The target is a hexosyltransferase from rosids, possibly one domain of the full protein.

Target sequence: MIYLDGDIQVYDNIDHLFDLPDGHFYAVMDCFCEKTWSHTPQYKIGYCQQCPEKVQWPTSELGPPPSLYFNAGMFVFEPDLETYHDLLNTLKVTPPTPFAEQDYLNMFFRKIYKPIPLAYNLVLAMLWRHPENVELDKVKVVHYCAAVSLIIQISIKGFD

Starting binder, a 76-residue minibinder: GESLDELIEKFKSYLVRLFRGEEYTEETFREASKLLKKVLRKAKESPPNEKTIKKIRILILAFAEYKARYAAKNAQ

Here is the predicted structure of the unmutated complex.
């Protein structure tokens, strides 16, 4: 299953993502540089998973680095039927804010999350937050709004 | 004159600077608008390939975001 938020534009074919191995949740890493992260240690020291070499995580002082955190505006996942129903039922009672739903999904899939390249979900802010990571020629999907419609559009495409 | 690729890079670099510096003034909005107009005019004169068109379309979306932030900042 490939999920795409309602506020996206697709510029290239992404069907090859259906060939990714099952058992993982595939999504693009989010950015810790936004003010929504201002209360976190990673934001305060300038650490971001999108450019971990710029500011290295001080393990001796702060313990292990934060877990990888994905943007939920696009993802690839092949659920079994029980997992699919559990996910839908939980999302129905989750507050309808994009942040609450994205936090829930990150908790739910933490152990099986595998990052995929930024080209599959370019959040526009990456153009100025991490311009060194953006190759416009390779971009396949652009996301220009928060994933508010995440609740509405979980679909199974080409799989049963 | 400047090539289309040079104008695109100039426009992209300017928008990046404006977002990073949070520069939402009448002058910077006018300059960004002028750069975009130059890009579009140059592209009409000699239609570019698909990869270049994609870059321009993505930057138009980035400019739409800049315009929204400019309007919000200057409405207060």
């Amino acid at each position: 299953m490939i999920y795409l938020d309602g506020d996206i534009q697709v510029y290239d074919n992404i069907d090859h993502l259906f060939d990714l191995p099952d058992g993982h949740f595939y999504a693009v890493m989010d950015c810790f540089c936004e003010k929504t992260w201002s209360h976190t240690p990673q934001y305060k020291i300038g650490y971001c998973q999108q450019c971990p070499e710029k500011v290295q995580w001080p393990t001796s002082e702060l313990g292990p680095p934060p877990s990888l955190y994905f943007n939920a505006g696009m993802f690839v996942f092949e659920p079994d039927l029980e997992t699919y129903h559990d996910l839908l039922n939980t999302l129905k009672v989750t507050p309808p804010t994009p942040f609450a739903e994205q936090d829930y999904l990150n908790m739910f899939f933490r152990k099986i999350y595998k990052p995929i390249p930024l080209a599959y979900n370019l959040v526009l802010a990456m153009l100025w937050r991490h311009p060194e990571n953006v190759e416009l020629d390779k971009v396949k999907v652009v996301h220009y709004c928060a994933a508010v419609s995440l609740i509405i559009q979980i679909s199974i495409k080409g799989f049963d | 004159g400047e090539s289309l690729d040079e104008l695109i890079e100039k426009f992209k670099s300017y928008l990046v600077r404006l977002f990073r510096g949070e520069e939402y003034t009448e002058e910077t909005f006018r300059e960004a608008s002028k750069l975009l107009k130059k890009v579009l005019r140059k592209a009409k004169e000699s239609p570019p390939n698909e990869k270049t068109i994609k870059k321009i379309r993505i930057l138009i979306l980035a400019f739409a975001e800049y315009k929204a932030r400019y309007a919000a900042k200057n409405a207060q």

Every structure below, and every gain, loss or null result, is a computed estimate and not a laboratory measurement.

## Step 1: I58→V and L61→M

Two replacements go into the binder's helix 3 together. I58 packs against the target's Y11, L136, V139 and V142, while L61 packs against the target's L124. Both new side chains, V58 and M61, are still hydrophobic. Does the interface tolerate the reshaping?

Prediction: the double replacement falls far behind, and the incumbent stays. The model no longer places the binder reliably, so no new contacts can be read. V58 is smaller than I58 and may fill the greasy pocket less well, but the two changes came together and neither can be blamed alone.

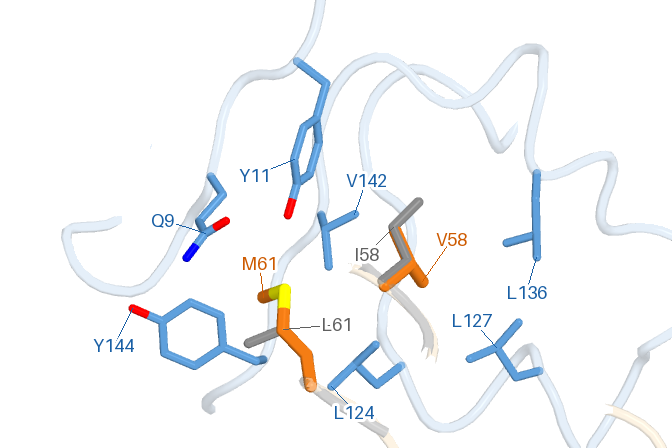
I58→V and L61→M, with old side chains gray, new ones orange and target residues blue, including Y11, L124, L136 and V142. Each close-up shows one of several predicted models, with close polar atoms joined by dashes; only those that persist from model to model count as bonds in the text.

## Step 2: R20→F

R20 sits on the binder's helix 1. Its side chain hydrogen-bonds to the backbone of the target's W128 and rests against the target's P131. Would an aromatic ring do better beside that tryptophan?

Prediction: R20→F scores below the incumbent, which is kept. F20 only grazes W128. Helix 3 picks up contacts elsewhere, including L61 on the target's I152 and a salt bridge from R69 to the target's E34, yet these don't make up the difference. A likely reason is that phenylalanine's side chain cannot form the lost hydrogen bond.

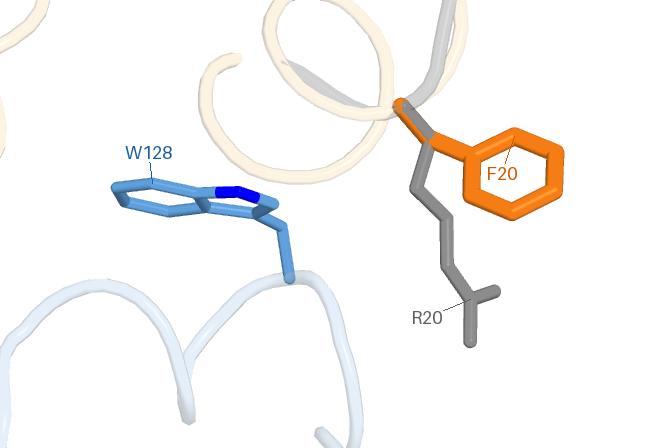
R20→F beside the target's W128, with the old binder laid onto the new pose.

## Step 3: R69→V

R69 lies toward the end of the binder's helix 3 and makes only slight contact with the target's W128. The replacement swaps a long, charged side chain for a short, greasy one. Is so light a contact worth keeping?

Prediction: R69→V comes out behind, so R69 remains. The pose becomes unreliable and shows no dependable contacts for V69. The faint touch on W128 hardly explains the loss; the missing positive charge may matter, since the target's acidic E34 is within reach of R69 in some other models.

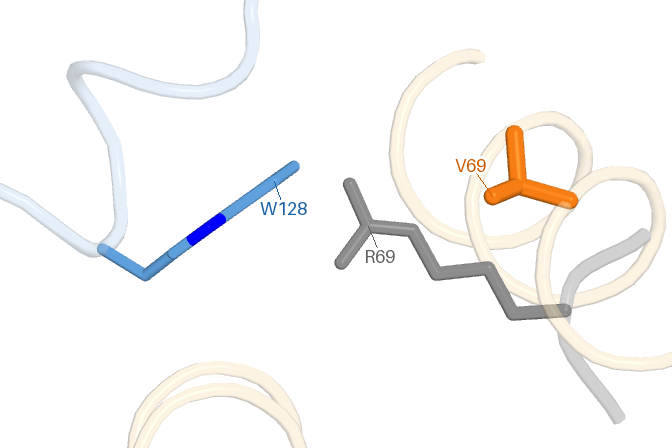
R69→V near the target's W128, with the variant laid onto the earlier pose.

## Step 4: E65→I

One turn earlier on helix 3, the binder's E65 also brushes the target's W128. Here isoleucine replaces a negative charge with a hydrophobic branch. Might the tryptophan welcome it?

Prediction: E65→I is strongly harmful, and the incumbent stands. No trustworthy placement survives for I65. The old contact is too slight to account for so large a drop, though losing the acid's charge may be part of it.

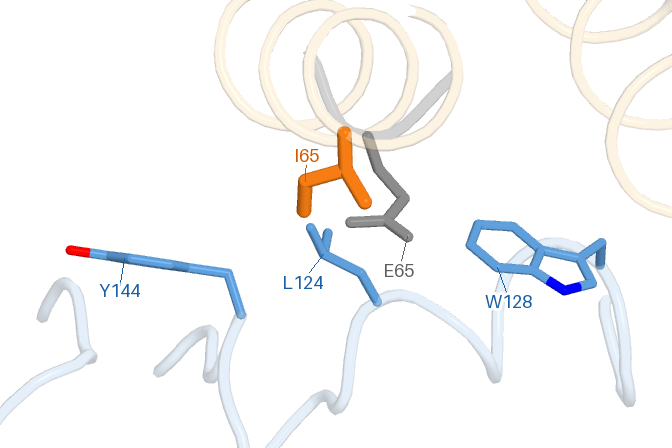
E65→I near the target's L124, W128 and Y144, with the variant laid onto the earlier pose.

## Step 5: F19→Y

F19, on the binder's helix 1, packs against the target's W128. Tyrosine keeps the aromatic ring and adds a hydroxyl group. Can one extra polar group make a difference?

Prediction: it can, as the modelled interface deteriorates badly and F19 stays. The binder's position is no longer resolved with confidence. The likeliest reason is that the added hydroxyl is poorly suited to a contact that was purely hydrophobic.

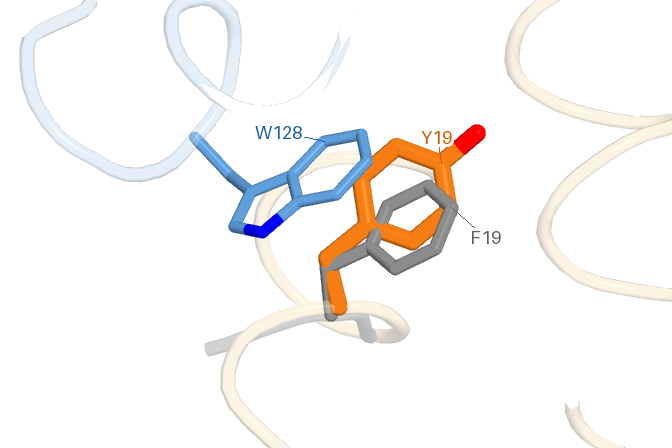
F19→Y facing the target's W128, with the variant laid onto the earlier pose.

## Step 6: L61→F

The binder's L61, on helix 3, packs against the target's L124. Phenylalanine is larger and could reach further. Does more surface mean a better interface?

Prediction: L61→F comes out behind, and the incumbent keeps L61. F61 does reach further, touching the target's L124, Y144 and I152, and the binder's K12 and E65 gain contacts with L136 and W128. The whole pose shifts, however. Perhaps the bulkier ring fits only by moving the binder, which would make the added contacts a poor bargain.

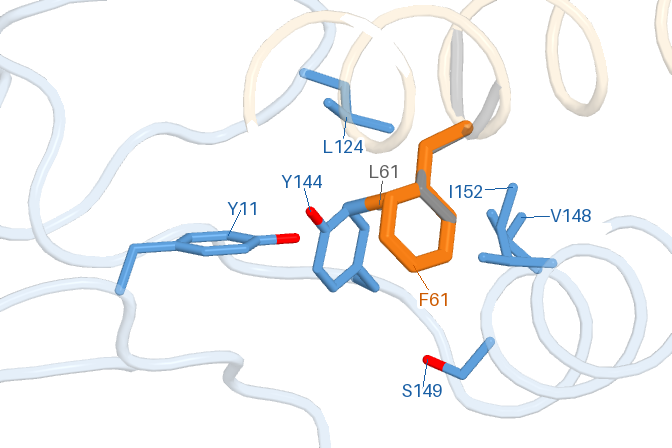
L61→F among target residues including L124, Y144 and I152, with the old binder laid onto the new pose.

## Step 7: F19→K

Back on helix 1, F19 still packs against the target's W128. Lysine offers a long, flexible chain ending in a positive charge. Could it serve in place of the ring?

Prediction: F19→K falls far behind, leaving F19 in place. Again the model finds no dependable pose. A charged group probably pays too much to sit where a hydrophobic side chain met the tryptophan.

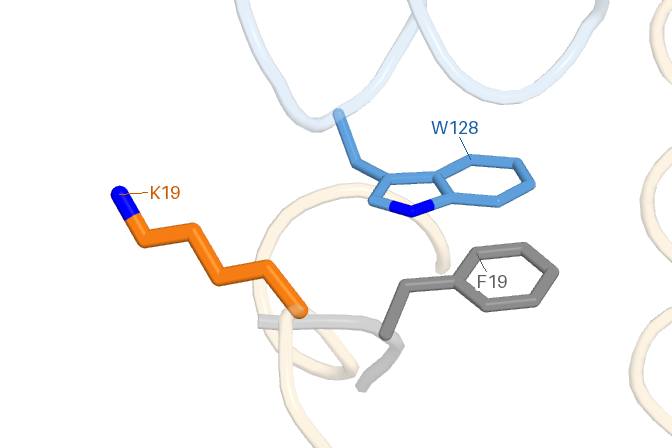
F19→K at the target's W128, with the variant laid onto the earlier pose.

## Step 8: K55→Y

On the binder's helix 3, K55 does two jobs: it packs against the target's L136 and forms a salt bridge with the target's D137. Tyrosine could still pack, but carries no positive charge. Is packing enough?

Prediction: K55→Y is predicted to be very harmful, so K55 is retained. The modelled placement becomes uncertain and Y55 shows no reliable contacts. Losing the charge that pairs with D137 is the simplest explanation.

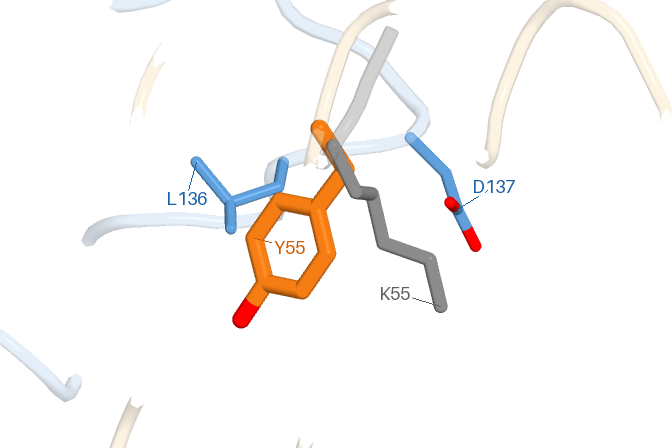
K55→Y beside the target's L136 and D137, with the variant laid onto the earlier pose.

## Step 9: S33→R

S33 is on the binder's helix 2 and has no lasting contact with the target. Arginine is much longer and positively charged. Does it find a partner?

Prediction: S33→R is harmless, scoring about level, and the incumbent is unchanged. R33 finds no lasting partner either, although the binder's K12 now packs against the target's L136. With no contact at position 33 before or after, a neutral result is unsurprising.

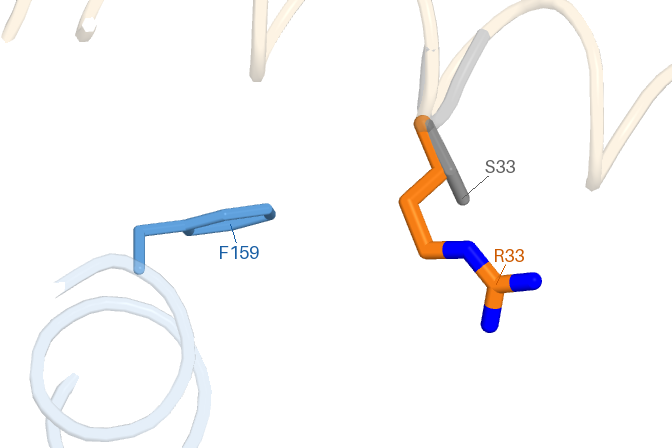
S33→R, with the target's F159 drawn and the old binder laid onto the new pose.

## Step 10: V16→I

V16, on the binder's helix 1, packs against the target's W128. Isoleucine has the same branched shape with one more carbon. Is there room for it?

Prediction: V16→I comes out ahead and is carried forward. I16 keeps its packing on W128 and adds the target's L127. The slightly larger hydrophobic side chain probably covers more of this greasy patch.

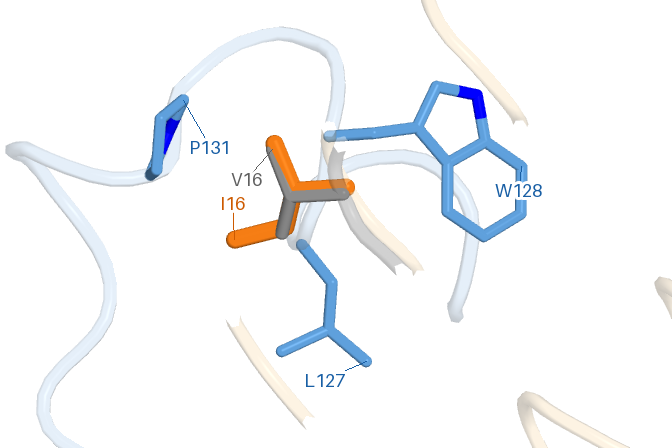
V16→I against the target's L127, W128 and P131.

## Step 11: F19→L and R57→E

The incumbent now carries I16. Two replacements arrive together: F19, packed on the target's W128, becomes leucine, and R57, on helix 3 and packed on the target's Y11, becomes glutamate. Does the pair help?

Prediction: the modelled interface improves, and both replacements join the incumbent. L19 still packs on W128, while E57 forms a hydrogen bond with Y11. Elsewhere, the binder's E22 gains a salt bridge with the target's R129, though K55 and L59 lose some packing. Glutamate's ability to hydrogen-bond with tyrosine may contribute, but this step cannot divide the credit.

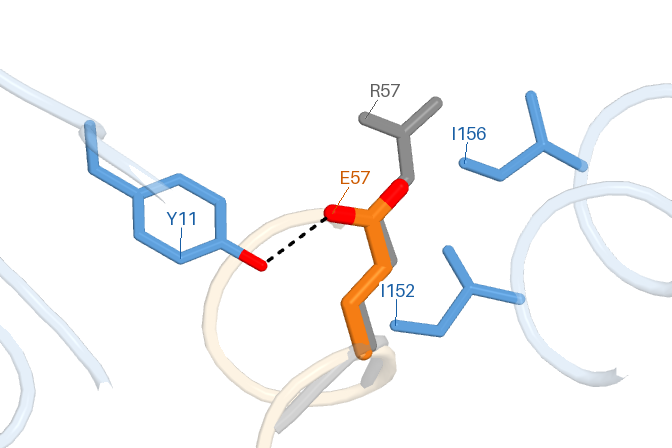
R57→E near the target's Y11, I152 and I156, with the old binder laid onto the new pose.

## Step 12: I60→S

I60 is on the binder's helix 3, yet makes no lasting contact with the target. Serine is smaller and polar. Does a position without a partner matter?

Prediction: I60→S scores above the incumbent and is carried forward. S60 makes no lasting target contact either, so the contacts don't explain the gain. A small polar residue may simply suit this spot better than a greasy one.

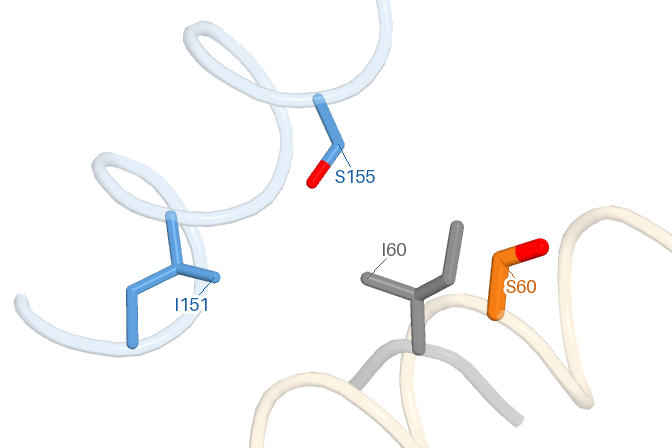
I60→S, with the target's I151 and S155 drawn.

## Step 13: F29→Y

F29, on the binder's helix 2, has no lasting contact with the target. Tyrosine again adds only a hydroxyl. Should the interface notice?

Prediction: F29→Y comes out behind, and F29 stays. Y29 doesn't touch the target, but helix 3 loses two contacts: L61 on the target's I152 and A64 on the target's I151. The effect looks indirect; the extra polar group may disturb the binder's own packing.

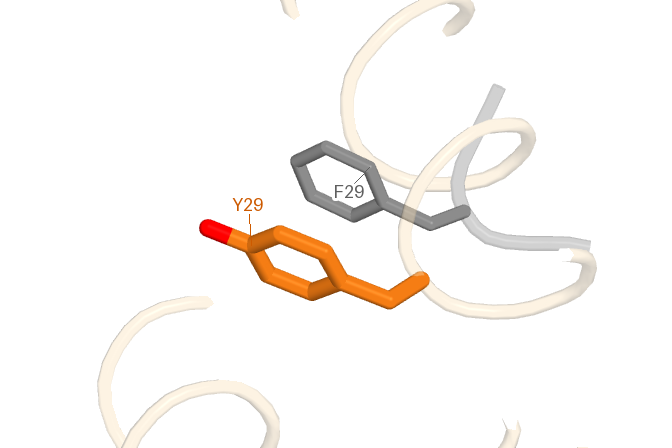
F29→Y on the binder, with no target residue close enough to be drawn.

## Step 14: L61→G

In the incumbent, the binder's L61 packs against the target's L124, Y144 and I152. Glycine removes the side chain entirely. How much rests on this leucine?

Prediction: a great deal, since L61→G falls far behind and is not kept. G61 barely grazes its neighbors, and on helix 1 both K12 and I16 lose their packing. New contacts from L40 and E57 don't compensate. Losing the hydrophobic side chain is the plain reason, and glycine's flexibility may also loosen the helix.

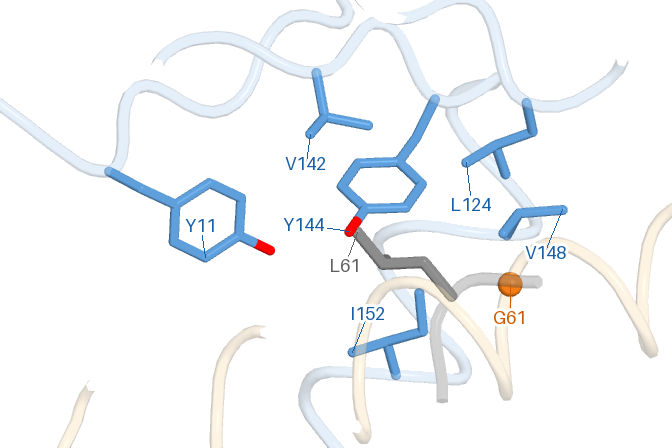
L61→G among target residues including L124, Y144 and I152.

## Step 15: L19→Q

Position 19 on helix 1 now holds leucine, packed against the target's W128. Glutamine is longer, and polar but uncharged. Will it do?

Prediction: L19→Q is severely harmful, and the incumbent keeps L19. The model loses its confident placement. As with tyrosine and lysine earlier, polarity appears unwelcome here.

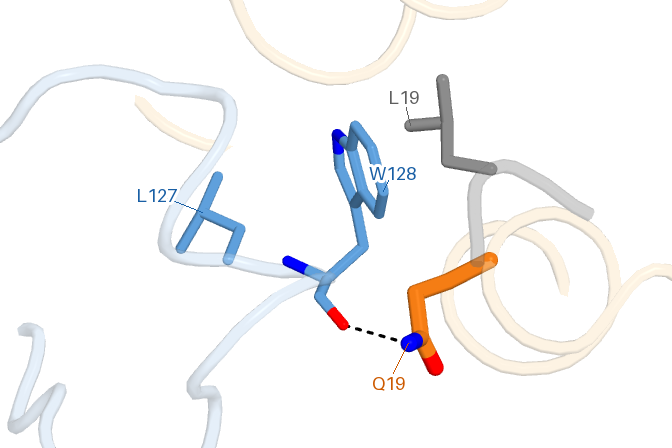
L19→Q near the target's L127 and W128.

## Step 16: L19→A

Alanine stays nonpolar but cuts the L19 side chain, which packs on the target's W128, down to a stub. Is being hydrophobic sufficient?

Prediction: L19→A comes out far behind, so L19 remains. No reliable pose emerges. Alanine is probably too small to cover the tryptophan, which suggests that size counts as well as greasiness.

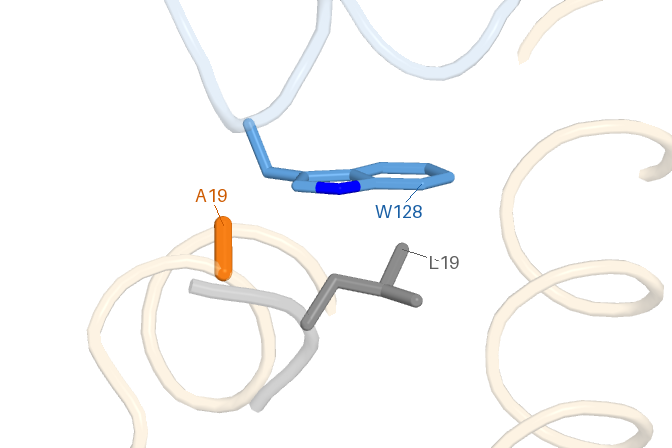
L19→A facing the target's W128.

## Step 17: K10→R and S13→R

Both residues sit on the binder's helix 1 without lasting target contacts. One replacement preserves a positive charge and the other adds one. Do they change anything?

Prediction: the pair is neutral, scoring about level with the incumbent, which stays as it was. Neither arginine gains a lasting target contact, which fits the flat result.

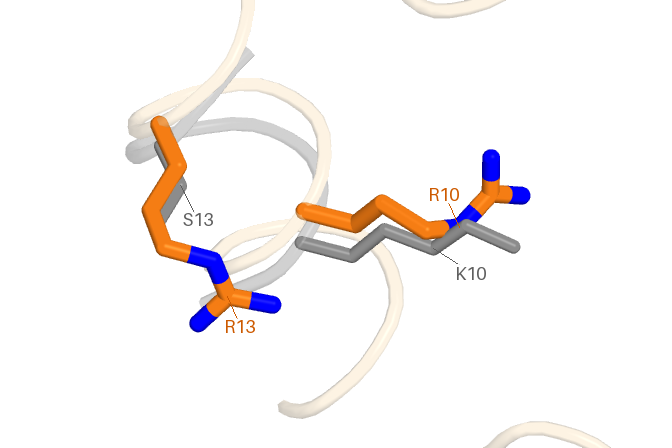
K10→R and S13→R on the binder, with no target residue close enough to be drawn.

## Step 18: L19→F

This replacement restores the starting residue at position 19, now alongside I16, E57 and S60. L19 packs on the target's W128, and phenylalanine did so before. Are the two interchangeable?

Prediction: not quite, because L19→F scores below the incumbent, and leucine stays. F19 still packs on W128, but contacts nearby disappear: I16 on the target's L127, E22 with R129, and L40 on F159. The bulkier ring may crowd this arrangement. Here, at least, leucine is favored on its own account.

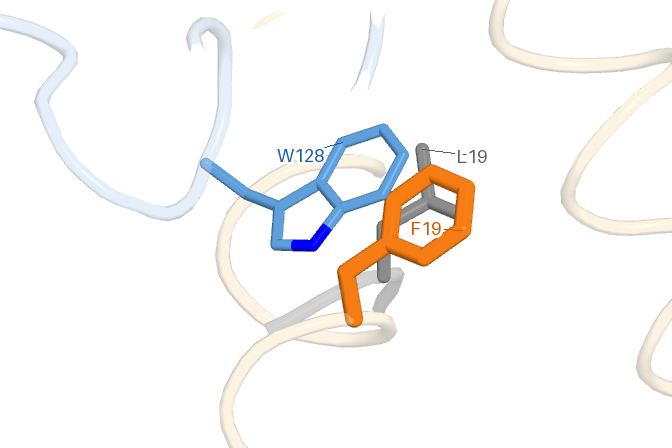
L19→F at the target's W128.

## Step 19: E57→R

The other half of the earlier pair is now reversed. E57, on helix 3, packs on and hydrogen-bonds with the target's Y11. Arginine is longer and carries the opposite charge. Can it reclaim its place?

Prediction: E57→R falls far behind, and E57 is kept. R57 gains plenty, packing on the target's Y11, I156 and F159 and pairing with D160. Yet I16 loses its contacts with L127 and W128, and E22 loses its salt bridge with R129. Arginine's new partners may come at helix 1's expense.

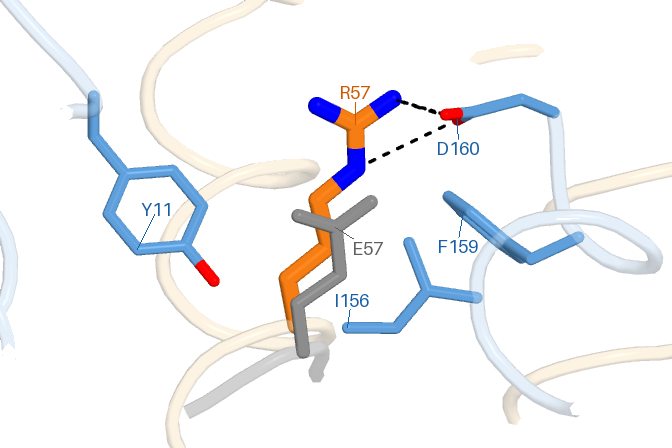
E57→R near the target's Y11, I156, F159 and D160.

## The overall best

The last incumbent is the overall best: the starting binder with V16→I, F19→L, R57→E and I60→S. It is predicted to be far better than the start, with a confidently modelled interface.

Final binder: GESLDELIEKFKSYLIRLLRGEEYTEETFREASKLLKKVLRKAKESPPNEKTIKKIEILSLAFAEYKARYAAKNAQ

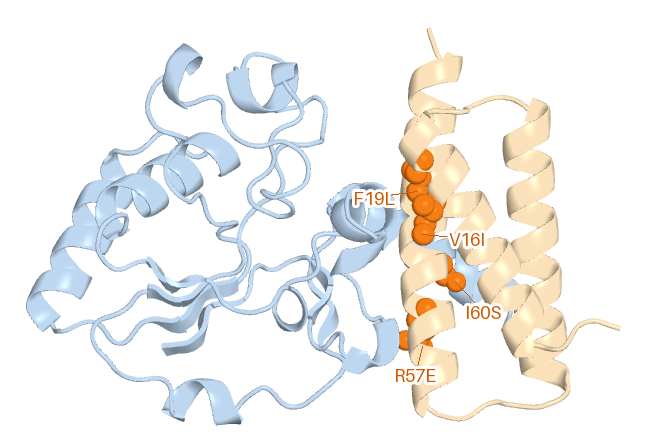
The whole final complex, with the target pale blue, the binder pale orange and the changed side chains as orange spheres.

## What this target wants from a binder

The predictions favor a two-sided grip. On helix 1, the target's W128 and L127 call for medium-sized hydrophobic side chains: isoleucine at 16 and leucine at 19. At 19, polar or charged residues and tiny alanine all fare badly, and phenylalanine trails leucine in the final setting. R20 is best left able to hydrogen-bond with W128's backbone.

On helix 3, leucine at 61 suits the greasy pocket of L124, Y144 and I152; phenylalanine is worse and glycine much worse. I58 fills the neighboring pocket around Y11, L136, V139 and V142, though its only test was shared with a change at 61. K55 should keep its positive charge for the target's D137, and glutamate at 57 is favored for Y11. E65 and R69 also seem worth keeping, for reasons the contacts leave unclear.

Away from the target, positions 10, 13 and 33 tolerate arginine and 60 prefers serine to isoleucine, but F29 shows that a residue without target contacts can still matter. Above all, avoid polar groups against W128, and don't count new contacts as gains if they pull others apart.